# Designing an antibody Fv against divalent cation tolerance protein

The target, divalent cation tolerance protein: MSAPVPGHDLLEVRISAPAEHAQRLARLLVEERLAACAQVLPNMTSTFRWDGQVATELEQLILAKTHRSRFAAILERVGAEHPYDVPEILAVPIVDVSESYAAWLATEVGAATDPTDPTDTRDTTGRGDT

The starting Fv, numbered sequentially along each chain: VH: QVQLQESGPGLVKPSETLSLTCTVSGFSATNHNVHWVRQAPGKGLEWLGVIKSNGGTFYNTPFTSRLTISVDTSKNQFSLKLSSVTAADTAVYYCARNYRSYIDHWGQGTLVTVSS VL: EIVLTQSPDFQSVTPKEKVTITCRASQSVNSAVHWYQQKPDQSPKLLIKHTSQLMSGIPSRFSGSGSGTDFTLTINSLEAEDAATYYCQQSYSTRYTFGQGTKLEIK

Modelled complex:
């Protein structure tokens, strides 16, 4: 059982994509260690203004768990591979997280934890299934 | 309301640089990727490259050493330069607007003939 | 490079007949295939996006289907104005590619 810890620069990155691309982009993020986990939520309807017109589009949402140190690389890599003209790629801070999940996440994306941080306790039972 | 208009010289000498401009209206150059596609007389469509709204460029592999695509956002203008042209580069050249993951508007095209 | 191969290259057709044009991709492109119509001396026009989604203003006699590597454009009950060259295009890669085209003529 993991105690909650502060997020320590952990992010949830949100990416909108067409259905035919969402799974590919999620896989790319994890395989290249840009995210520890990338979840795809299907059946999203987006409403937005574009070229002076209100549009409604079906798409999917990718939720990627990562570290702030990876965000610039995510922008570059996903921006290159994304079919959209101006893709939604944004980050939301993780304010609290279970200690074992934070340790697993940081390991999978190659982010070092500060060894002097008193709240940084590592759980050796890693999680790789998300 | 969306319009793309290609312009440039219709005749280019072999070994020189083909230079085209695409002037757009009805949308901002910062909000759409723009593709260049050409069509040799009697032939099919050949994708040349894209400039993305973030300024990144991707070129069709045979053209990577000869092709430059650029944008001047203050003028809503895209440019194509193709160096070291031969008769094989004779074609109608199109600029085309991307919307999400497909091309939704095409320019009228401009014929460029490479001849001495 | 993702190569798209269309079949047939050319077809002479009678009005009101059903026409089927195929597009085969050299690798899976999921559903990222789009269809364009080009009439003589005109720019291409988008007919169908995402394999099967008909663009606004396109007659319902046009339809698309497929997934992965095999895609089809169908014209149910061809009309004379449908004489054109048809192209498939994939957007699975940032580097778009087009099929070689299928020319339809009216007998």
């Amino acid at each position: 059982m993991s105690a909650p810890v502060p997020g320590h620069d952990l992010l949830e990155v949100r990416i909108s994509a067409p259905a035919e691309h969402a799974q590919r982009l999620a896989r790319l993020l994890v395989e290249e260690r840009l995210a520890a986990c990338a979840q795809v939520l299907p059946n999203m309807t987006s409403t937005f203004r574009w070229d002076g017109q209100v549009a409604t589009e079906l798409e999917q949402l990718i939720l990627a768990k990562t570290h702030r140190s990876r965000f610039a690389a995510i922008l570059e890599r996903v921006g290159a591979e994304h079919p959209y003209d101006v893709p939604e790629i944004l980050a939301v801070p993780i304010v609290d997280v279970s200690e074992s999940y934070a340790a697993w996440l940081a390991t999978e994306v190659g982010a070092a934890t500060d060894p002097t941080d008193p709240t940084d306790t590592r759980d050796t039972t890693g999680r790789g299934d998300t | 309301q969306v319009q793309l208009q290609e312009s440039g010289p219709g005749l280019v000498k072999p070994s020189e640089t083909l230079s085209l401009t695409c002037t757009v209206s009805g949308f901002s150059a910062t909000n759409h990727n723009v593709h260049w596609v050409r069509q040799a007389p009697g032939k099919g469509l050949e994708w040349l490259g894209v400039i993305k709204s973030n300024g990144g460029t991707f070129y069709n592999t045979p053209f990577t050493s000869r092709l430059t695509i650029s944008v001047d956002t203050s003028k809503n203008q895209f440019s194509l330069k193709l160096s070291s042209v031969t008769a094989a580069d004779t074609a109608v050249y199109y600029c085309a607007r991307n919307y999400r993951s497909y091309i939704d508007h095409w320019g009228q095209g401009t014929l460029v003939t490479v001849s001495s | 490079e993702i190569v798209l191969t269309q079949s047939p290259d050319f077809q002479s057709v009678t009005p009101k007949e059903k026409v089927t044009i195929t597009c085969r991709a050299s690798q899976s492109v999921n559903s990222a295939v789009h269809w364009y119509q080009q009439k003589p001396d005109q720019s291409p026009k988008l007919l169908i996006k995402h394999t099967s989604q008909l663009m606004s203003g396109i007659p319902s006699r046009f339809s698309g289907s497929g997934s992965g590597t095999d895609f089809t454009l169908t014209i149910n009950s061809l009309e004379a104005e449908d004489a054109a060259t048809y192209y498939c295009q994939q957007s699975y890669s940032t580097r778009y590619t087009f099929g070689q085209g299928t020319k339809l003529e009216i007998k």

All structures and binding outcomes here come from a model that predicts structures, and none has been tested experimentally.

## Step 1. VH S101G and VL S31T

VH S101 in CDR-H3 rests against target loop residue P83, while VL S31 in CDR-L1 grazes E20 in a target helix. Together the substitutions are expected to enhance affinity, and both enter the parent sequence.

VH G101 makes a backbone-to-backbone hydrogen bond with target P83, whose backbone also gains a bond from VH N98. VL T31 hydrogen-bonds to target E20. Removing the serine side chain may let CDR-H3 approach more closely, though either substitution could account for the gain.

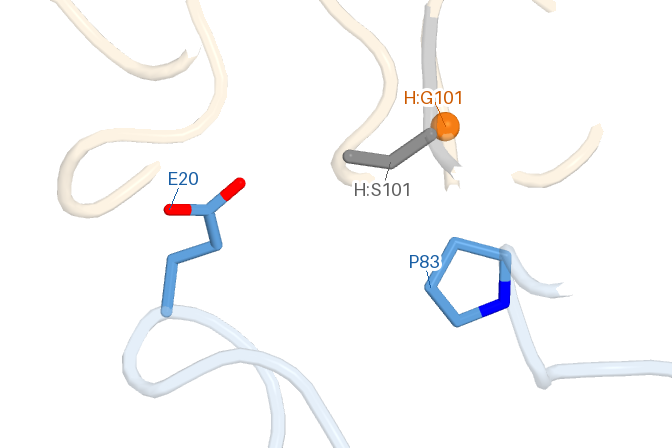
VH S101G with target E20 and P83, showing the old side chain in gray, the new one in orange and target residues in blue. Each close-up shows one of several predicted models, with close polar atoms joined by dashes; the text counts only contacts that most of the models share.

## Step 2. VH H32L

VH H32 in CDR-H1 lies against target W50 and D51 and hydrogen-bonds to both. With leucine, predicted affinity is essentially unchanged, and the parent sequence stays.

VH L32 loses those contacts and only brushes target D85. New contacts elsewhere, including VH N31 against target V86, may compensate.

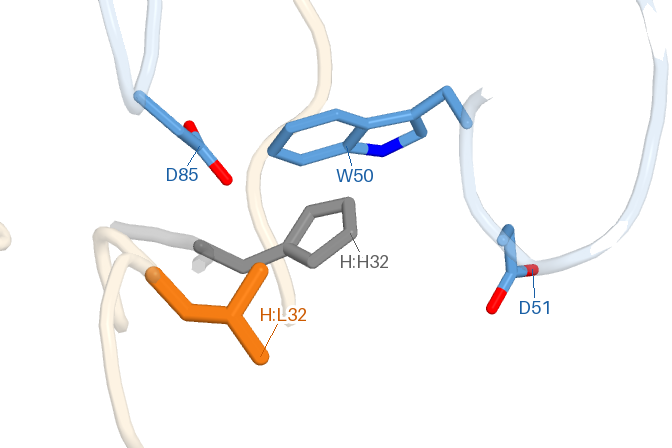
VH H32L with target W50, D51 and D85.

## Step 3. VH F58Y and VH N98R

VH F58 in CDR-H2 leans on target A80. VH N98 in CDR-H3 hydrogen-bonds to target D85 and the P83 backbone. Predicted affinity falls sharply, and the pair is discarded.

The model cannot place this variant reliably, so its contacts are unknown. Arginine may be too long for the site despite complementing the charge of target D85, but its effect cannot be separated from the tyrosine's.

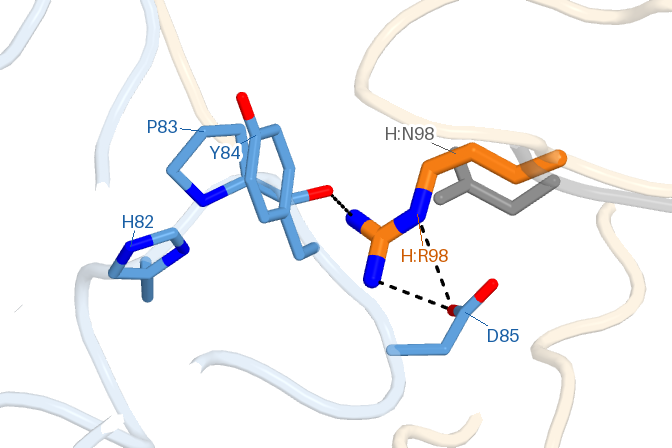
VH N98R with target H82, P83, Y84 and D85.

## Step 4. VH N98D

The same asparagine, bonded to target P83 and D85, now changes alone. The substitution is expected to reduce affinity and is not kept.

VH D98 puts a negative charge beside target D85. Aspartate is about the size of asparagine but lacks its hydrogen-bond donor, so repulsion and lost bonding probably explain the decline.

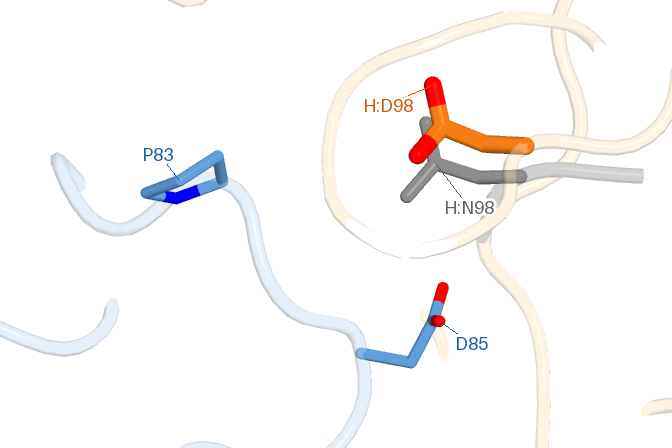
VH N98D with target P83 and D85.

## Step 5. VH H32R and VH Y102T

VH H32 touches and hydrogen-bonds to target W50 and D51, whereas VH Y102 in CDR-H3 has no lasting contact. Predicted affinity rises, and both substitutions join the parent sequence.

VH R32 still lies against target W50 and forms a salt bridge with D51, while VH T102 stays out of contact. A long, positive side chain plausibly suits this aromatic and acidic patch, although an indirect contribution from threonine cannot be excluded.

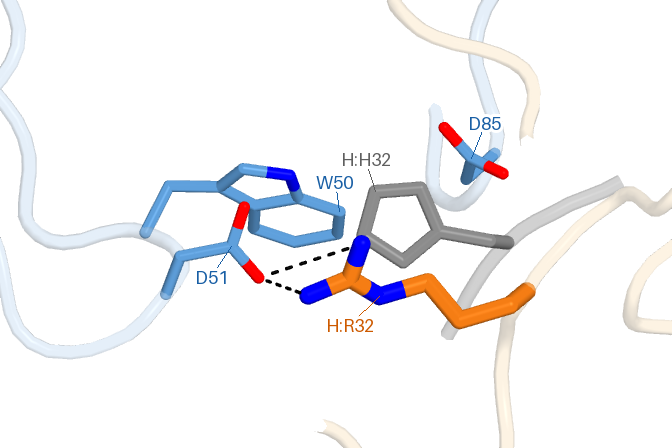
VH H32R with target W50, D51 and D85.

## Step 6. VH R100V and VL T31Y

VH R100 in CDR-H3 lies across target F48, E57 and Y84, forms a salt bridge with E59 and hydrogen-bonds to Y84. VL T31 hydrogen-bonds to target E20. The pair is expected to reduce affinity greatly, so the parent sequence stands.

VH V100 still touches target E57 and Y84 but loses F48 and the polar bonds. VL Y31 only skims target E20. Lost polar contacts on either chain could be responsible.

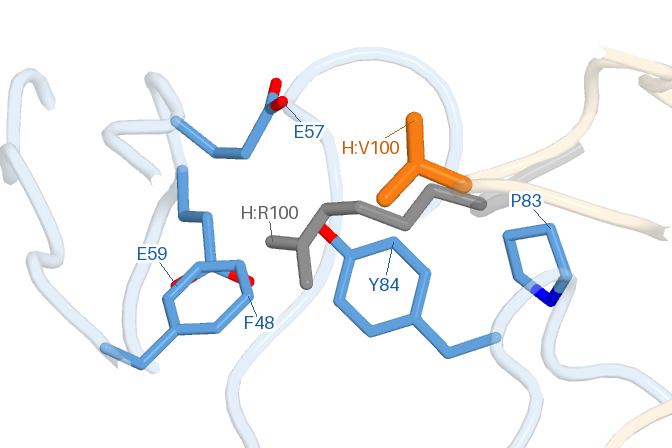
VH R100V with target F48, E57, E59, P83 and Y84.

## Step 7. VH K52T and VL T94H

VH K52 in CDR-H2 hydrogen-bonds to the target backbone at G79, A80 and H82, where a helix ends. VL T94 in CDR-L3 also bonds to the target A80 backbone. Predicted affinity falls, and neither substitution is retained.

VH T52 makes no stable contact, and VL H94 merely grazes target A80 and E81. Lysine suits the exposed carbonyls at a helix end, and threonine is probably too short to reach them, though the VL change may share the cost.

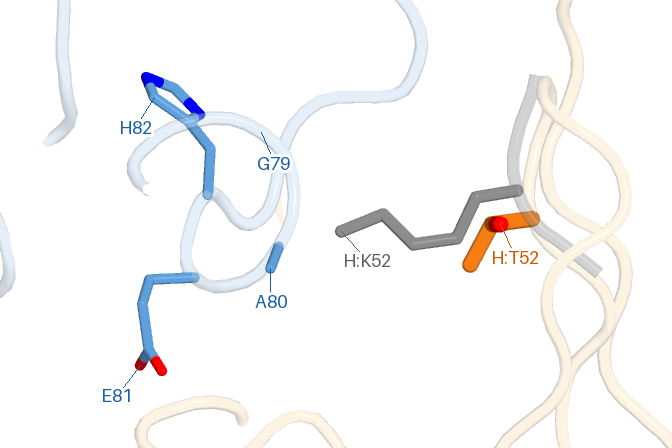
VH K52T with target G79, A80, E81 and H82.

## Step 8. VH N33H and VH N98Y

VH N33 in CDR-H1 hydrogen-bonds to the target Y84 backbone and, through its own backbone, to target D85. VH N98 bonds to target P83 and D85. A large fall in predicted affinity follows, and the pair is set aside.

Both new residues bond to the target P83 backbone and contact D85. However, VH G101 loses its bond to target P83, VH K52 its bond to H82, and VH F58 its contact with A80. The larger rings may displace neighboring contacts while making their own.

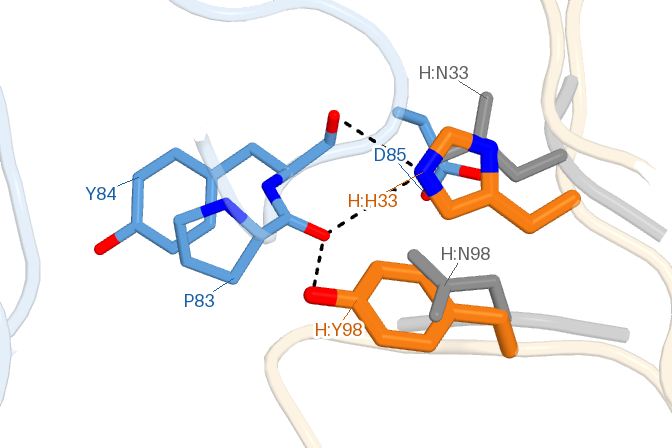
VH N33H and VH N98Y with target P83, Y84 and D85.

## Step 9. VH G101R

VH G101 meets target P83 through a hydrogen bond between their backbones. With arginine, predicted affinity drops steeply, so glycine stays.

No dependable arrangement of the complex emerges. A close backbone approach probably leaves too little room for such a large side chain.

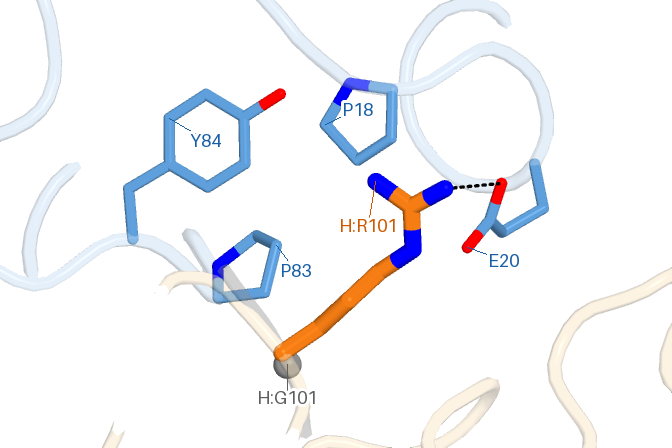
VH G101R with target P18, E20, P83 and Y84.

## Step 10. VH F58K and VH Y99D

VH F58 touches target A80. VH Y99 in CDR-H3 rests on target strand residues W50 and E57 and hydrogen-bonds to E57. These substitutions are expected to reduce affinity substantially and are dropped.

VH K58 gains a salt bridge with target E81. VH D99 hydrogen-bonds to target W50 but sits near the negative D51 and D85. Repulsion and lost aromatic packing likely outweigh the new bonds.

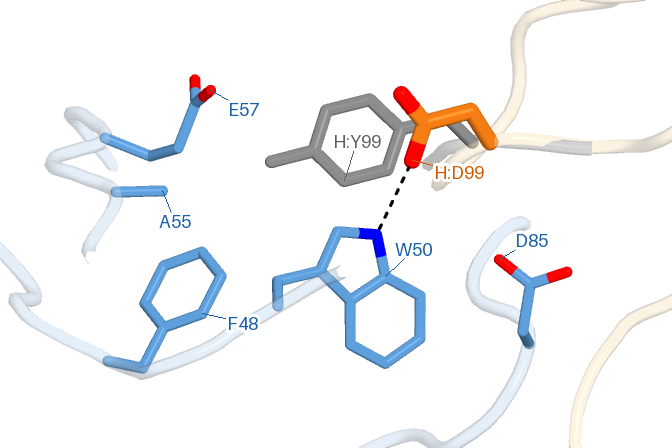
VH Y99D with target F48, W50, A55, E57 and D85.

## Step 11. VL S91D

VL S91 in CDR-L3 uses its backbone to hydrogen-bond to target helix residue H21. Aspartate is expected to enhance affinity and becomes part of the parent sequence.

VL D91 keeps that bond and adds a side-chain bond to target H21, which apparently outweighs the like charge of nearby target E20. Meanwhile, VL T94 trades its bond to target A80 for contact with E81.

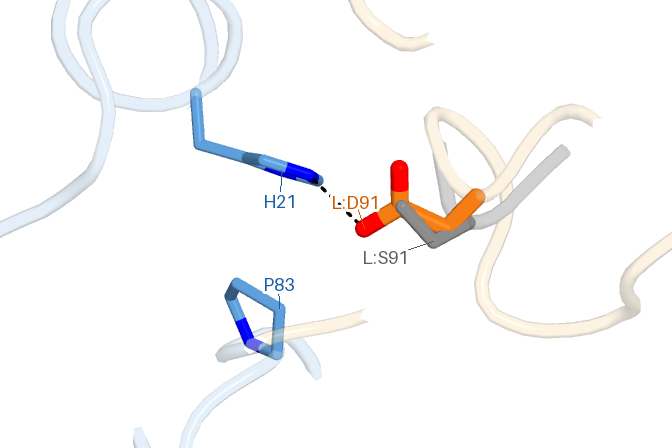
VL S91D with target H21 and P83.

## Step 12. VL Y96W

VL Y96 in CDR-L3 has no persistent contact with the target. Predicted affinity holds about level, and the parent sequence keeps tyrosine.

Tryptophan does not engage the target either, which may be why the larger ring is tolerated despite some contact shifts elsewhere.

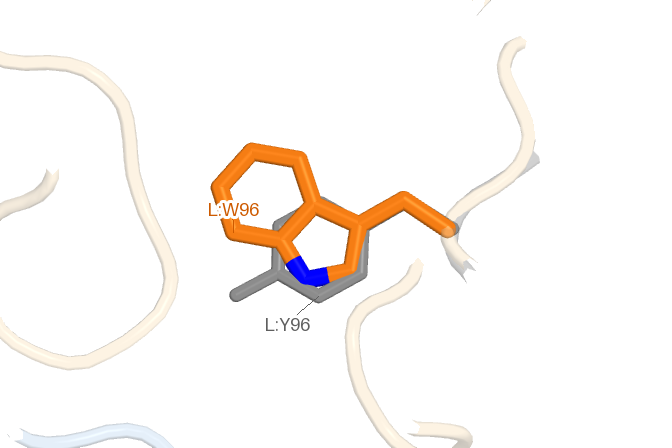
VL Y96W, with no target residue close enough to draw.

## Step 13. VL R95K

Neighboring VL R95 in CDR-L3 also lacks a regular partner on the target. Lysine leaves predicted affinity much as it was and is not adopted.

The exchange preserves the charge and alters no target contacts, consistent with a position that contributes little directly.

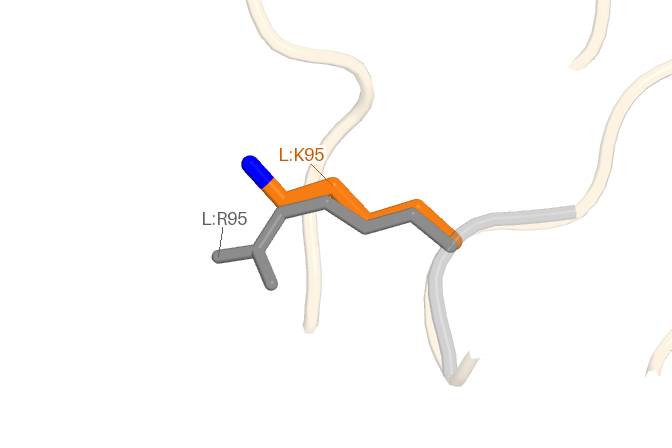
VL R95K, with no target residue near enough to show.

## Step 14. VH N98F

VH N98 hydrogen-bonds to target D85 and the P83 backbone. Predicted affinity falls markedly with phenylalanine, so asparagine remains.

VH F98 only brushes target D85, and VH G101 loses its backbone bond to target P83, as in step 8. Together with the arginine, aspartate and tyrosine variants, this suggests that the site needs a compact, neutral hydrogen-bond donor.

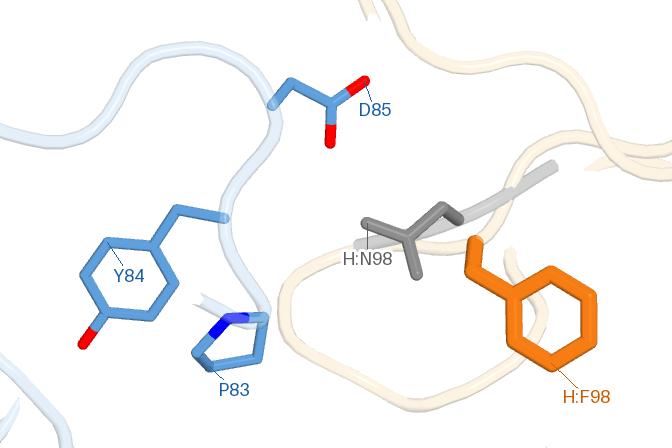
VH N98F with target P83, Y84 and D85.

## Step 15. VL A32K and VL D91Q

VL A32 in CDR-L1 sits against target E20, and VL D91 hydrogen-bonds to target H21 close by. The pair is expected to reduce affinity severely and is not carried forward.

The modelled placement is too uncertain to explain the result through contacts. Although the charge changes look suitable for target E20, lysine may crowd the space that alanine fits, or glutamine may be a poorer partner for target H21.

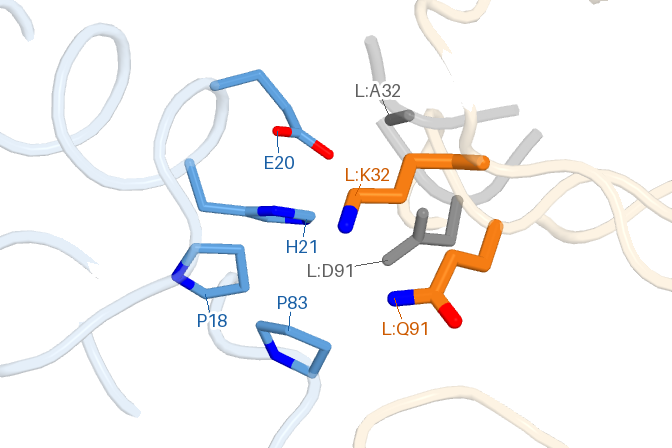
VL D91Q and VL A32K with target P18, E20, H21 and P83.

## Step 16. VH K52L and VL H50Y

VH K52 now bonds to the target backbone at G79 and H82. VL H50 in CDR-L2 touches target P18 and E20 and hydrogen-bonds to E20. Predicted affinity declines, leaving the parent sequence in place.

VH L52 scarcely reaches target G79 and A80. VL Y50 keeps the packing but not the hydrogen bond, and VL D91 loses its backbone bond to target H21. Lost lysine bonds again offer a likely explanation, though neither substitution is tested alone.

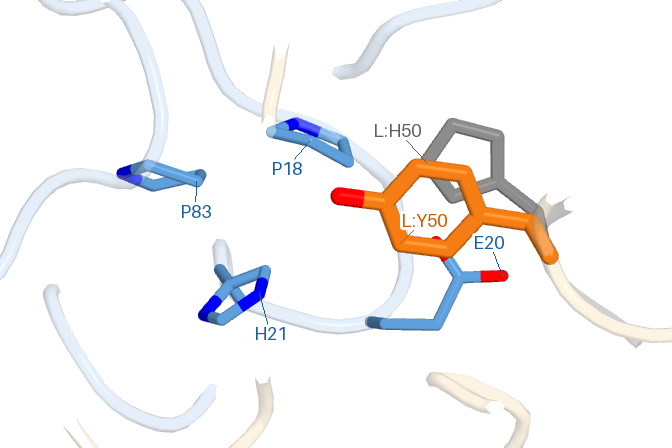
VL H50Y with target P18, E20, H21 and P83.

## The resulting design

The best design is the parent sequence established in step 11: VH: QVQLQESGPGLVKPSETLSLTCTVSGFSATNRNVHWVRQAPGKGLEWLGVIKSNGGTFYNTPFTSRLTISVDTSKNQFSLKLSSVTAADTAVYYCARNYRGTIDHWGQGTLVTVSS VL: EIVLTQSPDFQSVTPKEKVTITCRASQSVNTAVHWYQQKPDQSPKLLIKHTSQLMSGIPSRFSGSGSGTDFTLTINSLEAEDAATYYCQQDYSTRYTFGQGTKLEIK

It carries VH H32R, S101G and Y102T, with VL S31T and S91D. Its predicted affinity is far above that of the starting Fv, and its interface is modelled with confidence.

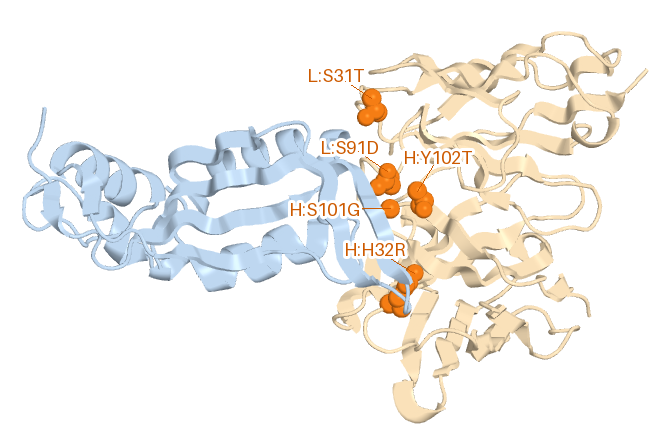
The whole final complex, with the target in pale blue, the binder in pale orange and side chains that differ from the start as orange spheres.

## What this target wants from a binder

The predictions favor a close fit to the target loop from P83 to D85, with asparagine at VH 98 and glycine at VH 101. Single substitutions support both choices.

Across the acidic and aromatic surface around target W50, D51, E57 and E59, they favor arginine at VH 32 and 100 and tyrosine at VH 99. Lysine at VH 52 supplies a long donor for the target helix end. These preferences rest on paired substitutions, so they are less certain, and VH 32 accepts leucine about as well as histidine.

Around target E20 and H21, the favored design uses hydrogen-bonding side chains at VL T31, H50 and D91, beside a small VL A32. Conservative changes at VL 95 and 96 offer little.

The predictions argue against bulk at VH 98 and 101, against replacing the long basic side chains at VH 52 and 100, and against acids at VH 98 or 99 near target D85. Negative charge is still useful at VL 91, where it has a hydrogen-bond partner in target H21.